The binder covered a helical face of its target, a DUF6673 domain-containing protein from Clostridia. This surface combined a patch of aliphatic and aromatic side chains with glutamates and lysines.

The target sequence was: MLIMGHEVQDLDFLDADVLEKVEAAGEKVVNECKKAGKAKKESEGVRIQCKAIAEFIDELFGKGTAEKLIKNGSNLFTCINVYGEVVSEIEKNKAEQNKKFDSIFDKYSIARIKRE

The starting design, a 93-residue minibinder, was: SEEEEKAIEEIVEEAVAKFEEARKEYKPAEAMYIALRLVYRKAKENGLDEEAIRRAFKKVIRRIAELLGEDPDEFERRNRAFVRPVEAIYIDN

Predicted complex (target, then binder):
Amino acid sequence: MLIMGHEVQDLDFLDADVLEKVEAAGEKVVNECKKAGKAKKESEGVRIQCKAIAEFIDELFGKGTAEKLIKNGSNLFTCINVYGEVVSEIEKNKAEQNKKFDSIFDKYSIARIKRE
Amino acid sequence: SEEEEKAIEEIVEEAVAKFEEARKEYKPAEAMYIALRLVYRKAKENGLDEEAIRRAFKKVIRRIAELLGEDPDEFERRNRAFVRPVEAIYIDN
């Protein structure tokens, strides 16, 4: 799939192991953001959030992917924007794969007379 | 309560306006983060609890969907993974 002009590995969102990996990675971001909210220094909170986003990306798409997507890895807004782009593309691809699966089911329906 | 809902609606209106202003300089995700941060700060100033802040977040996201010409239910679902970490920073700690 293409994210911010970079080719990253495709994920099979019909695979339970892949879904579990995406879910676990997402929960880890949430848990790290809890720690960021408790940080005494703003700089520490920013670093925790940026690191969590980078680890999320690398966990799902492979080591080094976050470095390609995030051009200023210590900047909160840069990291937040990249995180938003990544999550949006994951949701888009998940929806597309589910839709393709549903169309295969319609193809084999005995009661279905339109074969589009 | 009535007072609580009035405060929420005022905060939501301010946050949506902040989103629109921020969009002049920032990308959608950045502007949305700024708007949600404003909701948190204003809600705390008004003594609103976590449930009220979550309701305000939901209202802001749905209002942003309308501004972008998107279906609010679909937009909210699509952005849930973005919103949850923001909630964890501000609401859950």
């Amino acid at each position: 799939m293409l994210i911010m002009g970079h080719e990253v590995q495709d994920l099979d969102f019909l695979d339970a192991d892949v879904l579990e990996k995406v879910e676990a990675a997402g929960e880890k971001v949430v848990n790290e953001c809890k720690k960021a909210g408790k940080a005494k220094k703003e700089s520490e909170g920013v670093r925790i959030q940026c690191k969590a986003i980078a680890e999320f990306i690398d966990e799902l798409f492979g080591k080094g992917t976050a470095e390609k997507l995030i051009k200023n890895g210590s900047n909160l807004f840069t990291c937040i924007n990249v995180y938003g782009e990544v999550v949006s593309e994951i949701e888009k691809n998940k929806a597309e794969q589910n839709k393709k699966f549903d169309s295969i089911f319609d193809k084999y329906s005995i009661a279905r007379i339109k074969r589009e | 309560s009535e007072e609580e809902e009035k405060a929420i609606e005022e905060i939501v209106e301010e946050a949506v306006a902040k989103f629109e202003e921020a969009r002049k300089e920032y990308k959608p995700a950045e502007a949305m983060y700024i708007a949600l941060r404003l909701v948190y700060r204003k809600a705390k100033e008004n003594g609103l609890d976590e449930e009220a802040i979550r309701r305000a977040f939901k209202k802001v996201i749905r209002r942003i969907a309308e501004l972008l010409g998107e279906d609010p239910d679909e937009f909210e679902r699509r952005n849930r993974a973005f919103v949850r970490p923001v909630e964890a920073i501000y609401i859950d700690n």

All structures and binding effects described here were computed predictions, not laboratory measurements.

At the outset, binder helix 2 lay against target Leu76, Phe77, Ile80 and Asn81. Helix 4 crossed the patch around target Val30, Cys33 and Tyr83, and the tail beyond it reached target Lys38.

The first variant changed proline 85 to leucine in helix 4. All told, it was predicted to bind about as well as the starting design, and it was not kept. Proline had touched target Val29, Val30, Cys33 and Tyr83. Leucine exchanged Val30 for target Ile53, while binder Ala81 lost its backbone hydrogen bond to target Tyr83, so gains and losses may have cancelled.

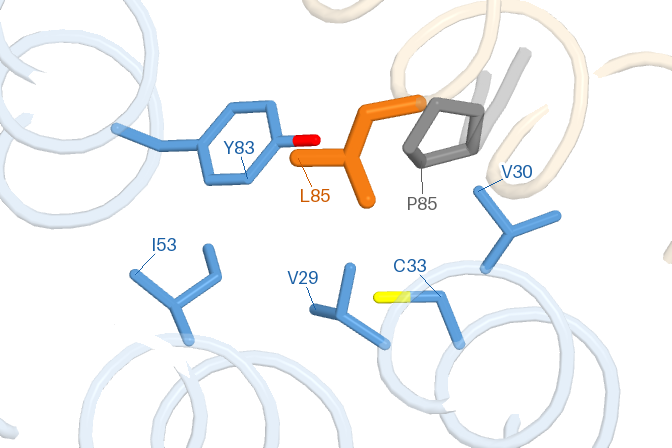
Proline 85 to leucine is shown with target Val29, Val30, Cys33, Ile53 and Tyr83 (old side chain gray, new orange, target blue). Here and below, any dashes link polar atoms that lie close in one sampled model; some don't hold up in repeat predictions, and the text doesn't count them.

The binder bearing isoleucine 89 to serine in helix 4 and asparagine 93 to tryptophan in the tail was predicted to engage the target far less tightly than the starting design. Isoleucine had rested against target Cys33 and Gln49, and asparagine against target Gly37 and Lys38. The variant could not be placed reliably on the target; lost hydrophobic packing, added bulk or both may have been responsible.

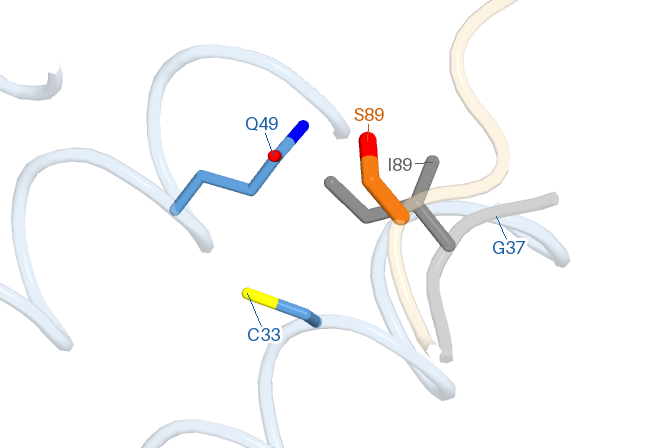
Isoleucine 89 to serine is shown with target Cys33, Gly37 and Gln49.

With glutamate 50 to proline in helix 3 and alanine 81 to arginine in helix 4, the modelled complex seemed more tightly bound, and both mutations were carried forward. Position 50 had no lasting target contact before or after. Arginine retained alanine's backbone hydrogen bond to target Tyr83 and its contact with target Val87, and added a salt bridge to target Glu91. That pairing offered a plausible explanation, although neither mutation was tested alone.

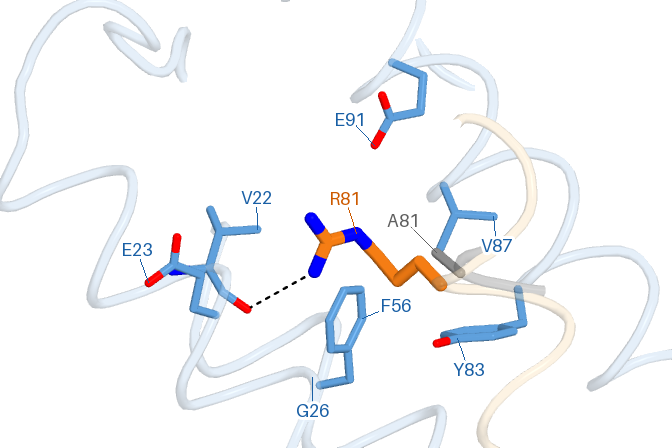
Alanine 81 to arginine is shown with target residues including Tyr83, Val87 and Glu91.

When proline 85 to phenylalanine was applied to this new design, predicted binding weakened greatly. The ring reached target Ile53 and Ile80 but left Val30. Binder Arg81 lost its backbone hydrogen bond, and binder Ala88 parted from target Lys34, suggesting that the bulky ring disturbed the seating of helix 4.

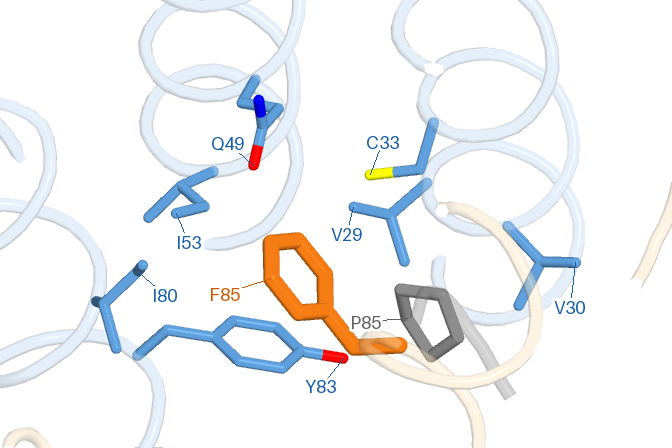
Proline 85 to phenylalanine is shown with target residues including Val30, Ile53, Ile80 and Tyr83.

Relative to the best design so far, arginine 81 to glycine together with proline 85 to arginine was expected to bind far worse. No dependable bound arrangement emerged. Glycine removed the side chain that had met target Glu91 and could have loosened helix 4, while arginine brought a charge to proline's hydrophobic site. Their effects could not be separated.

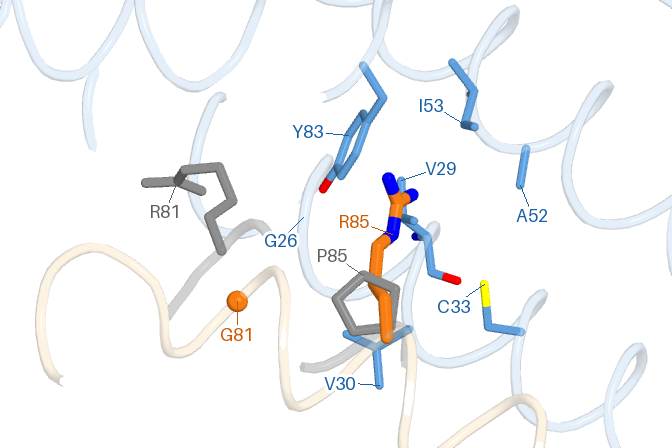
Arginine 81 to glycine and proline 85 to arginine are overlaid on the earlier pose, near target Val29, Val30, Cys33 and Tyr83.

For asparagine 93 to tyrosine, the prediction was a large reduction in binding. Asparagine had nestled against target Lys34, Gly37 and Lys38, whereas the variant's placement was uncertain. The end of the tail may have had little room for an aromatic ring, which would also fit the earlier variant containing tryptophan.

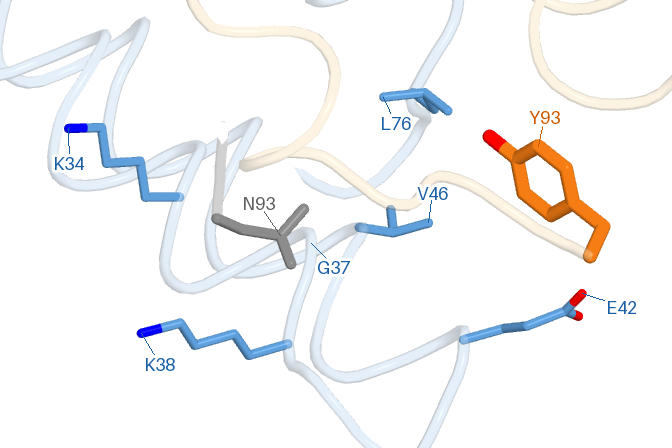
Asparagine 93 to tyrosine is overlaid on the earlier pose, near target Lys34, Gly37 and Lys38.

All told, the isoleucine 89 to valine variant was predicted to bind far more strongly, and it became the best design so far. Valine, one carbon smaller, still touched target Cys33 and Gln49. Elsewhere, binder Lys27 met target Glu85, binder Glu30 came near that same negative charge, and binder Tyr33 left target Leu76. The smaller hydrophobic group may have let the binder settle differently, but the contacts did not fully explain so large a gain.

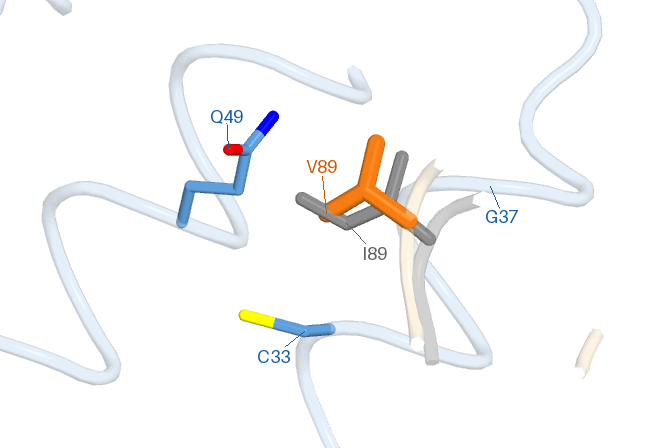
Isoleucine 89 to valine is shown with target Cys33, Gly37 and Gln49.

The binder bearing phenylalanine 82 to leucine in helix 4 was computed to engage the target less tightly than the best design so far. Phenylalanine had spanned target Ile80, Tyr83, Gly84 and Val87, of which leucine retained only Tyr83. A new contact between binder Ala29 and target Gly84 apparently could not replace the broad face of the ring.

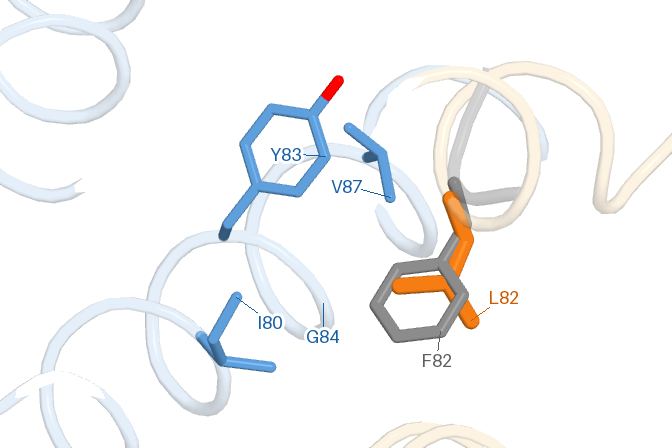
Phenylalanine 82 to leucine is shown with target Ile80, Tyr83, Gly84 and Val87.

With arginine 37 to glycine in helix 2, the modelled complex seemed more loosely bound. Arginine had only grazed target Leu76, and glycine made no consistent contact, so the interface explained little. Because glycine makes a backbone more flexible, the cost may have lain in a less stable helix.

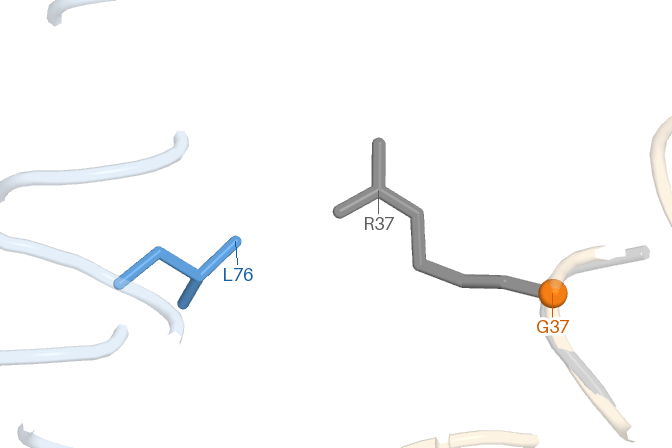
Arginine 37 to glycine is shown with target Leu76.

When proline 85 to leucine was applied again, now alongside binder Pro50, Arg81 and Val89, predicted binding weakened. Leucine once more traded target Val30 for Ile53. This time binder Lys27 also lost its salt bridge to target Glu85 and met target Asn81 instead. A mutation tolerated earlier may thus have disrupted the arrangement that had arrived with valine.

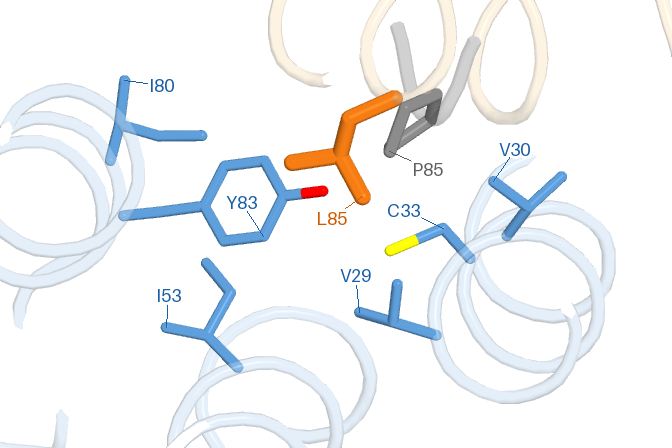
Proline 85 to leucine is shown with target residues including Val29, Val30, Cys33, Ile53 and Tyr83.

Relative to the best design so far, isoleucine 34 to valine in helix 2 was expected to bind about the same, and isoleucine stayed. Both side chains leaned on target Phe77, which suggested that either branched hydrophobic group was sufficient.

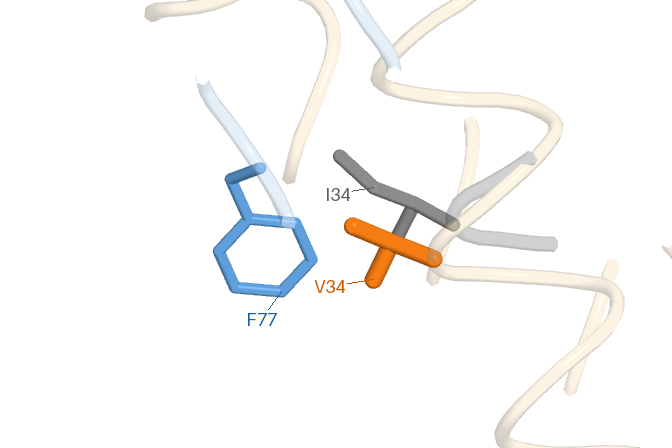
Isoleucine 34 to valine is shown with target Phe77.

For arginine 81 to glutamine, the prediction was essentially unchanged binding, and arginine stayed. Glutamine preserved the backbone hydrogen bond to target Tyr83 and the contact with target Val87. It gave up the salt bridge to target Glu91, but formed another hydrogen bond to Tyr83 and removed a positive charge from beside target Lys94. These changes may have balanced, so the salt bridge appeared replaceable.

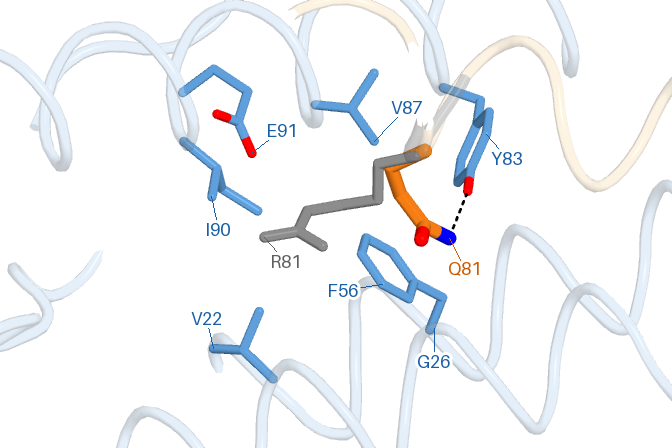
Arginine 81 to glutamine is shown with target residues including Tyr83, Val87 and Glu91.

All told, the valine 89 to asparagine variant was predicted to bind more weakly. Asparagine still touched target Cys33 and hydrogen-bonded to its backbone, but lost target Gln49, while binder Ala88 lost its own contact with Cys33. Burying an amide means stripping water from it, a cost that the new bond may not have repaid.

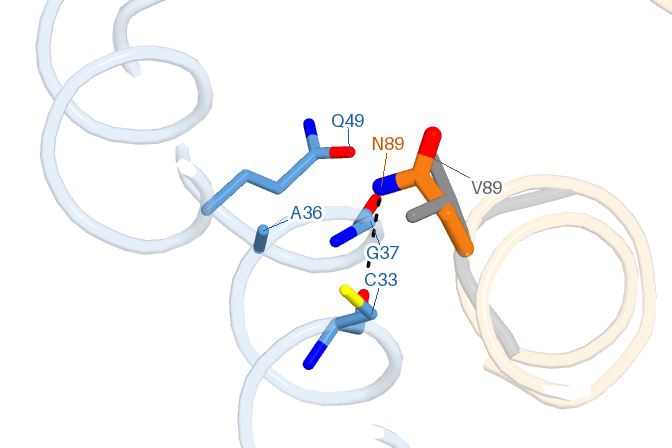
Valine 89 to asparagine is shown with target Cys33, Ala36, Gly37 and Gln49.

The binder bearing arginine 84 to histidine in helix 4 was computed to engage the target far less tightly than the best design so far. Arginine had lain against target Val30 and formed a salt bridge with target Glu27. Histidine, shorter and mostly uncharged, probably could not reproduce that pairing, although there was no trustworthy structure to confirm this.

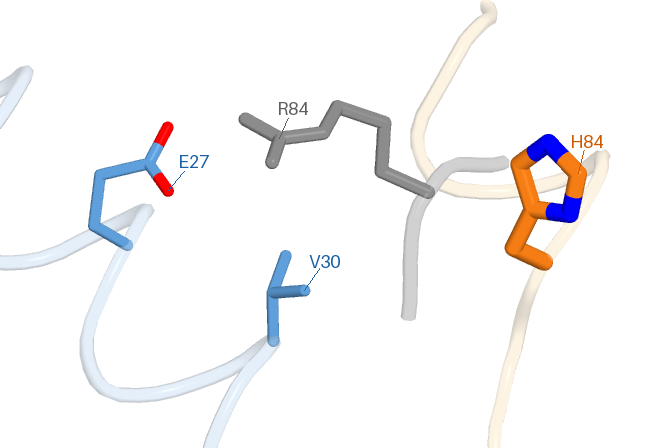
Arginine 84 to histidine is overlaid on the earlier pose, near target Glu27 and Val30.

With lysine 27 to histidine in the loop before helix 2 and aspartate 92 to valine in the tail, the modelled complex seemed far more loosely bound. Lysine had paired with target Glu85, while aspartate had only brushed target Lys34. Both mutations removed a charge complementary to the nearby target surface, but the variant's position was unresolved and neither could be singled out.

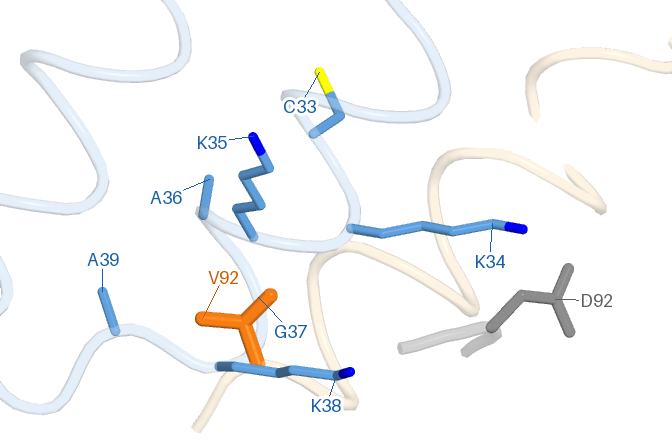
Aspartate 92 to valine is overlaid on the earlier pose, near target Lys34, Gly37 and Lys38.

When glutamate 30 to aspartate was applied in helix 2, predicted binding strengthened, and the mutation was kept. Aspartate maintained contact with target Phe77 and Asn81, gained a hydrogen bond to Asn81, and no longer lay close to target Glu85. Shortening the side chain probably relieved repulsion while placing the carboxylate beside a suitable hydrogen-bond donor.

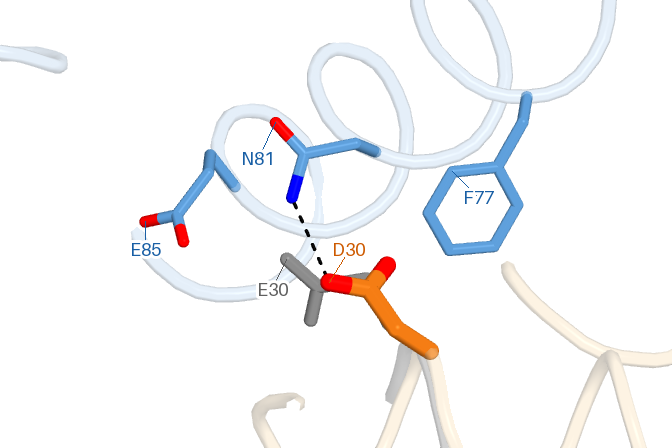
Glutamate 30 to aspartate is shown with target Phe77, Asn81 and Glu85.

This last variant was the best overall, with a confidently modelled interface and far better predicted binding than the start. It carried glutamate 30 to aspartate, glutamate 50 to proline, alanine 81 to arginine and isoleucine 89 to valine.

Its sequence was: SEEEEKAIEEIVEEAVAKFEEARKEYKPADAMYIALRLVYRKAKENGLDPEAIRRAFKKVIRRIAELLGEDPDEFERRNRRFVRPVEAVYIDN

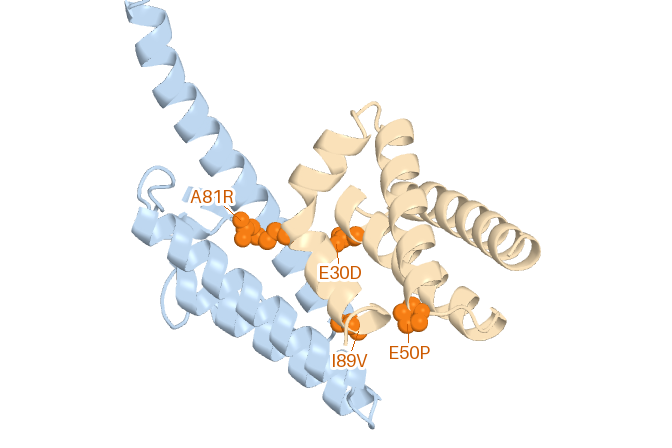
The final complex is shown with the target pale blue, the binder pale orange and the side chains that differ from the start as orange spheres.

The predictions favored a binder whose helix 4 met the target's hydrophobic patch with closely sized side chains: a broad aromatic ring at 82, compact proline at 85 and small, nonpolar valine at 89. Around this core, they favored arginine at 84 facing target Glu27 and accepted arginine or glutamine at 81. On helix 2, isoleucine or valine at 34 suited target Phe77, and the short aspartate at 30 suited target Asn81. Binder Lys27 supplied a partner for target Glu85, although it was never mutated alone. The predictions argued against aromatic bulk at binder positions 85 and 93, a polar group at 89, leucine at 82, histidine at 84 and glycine at 37.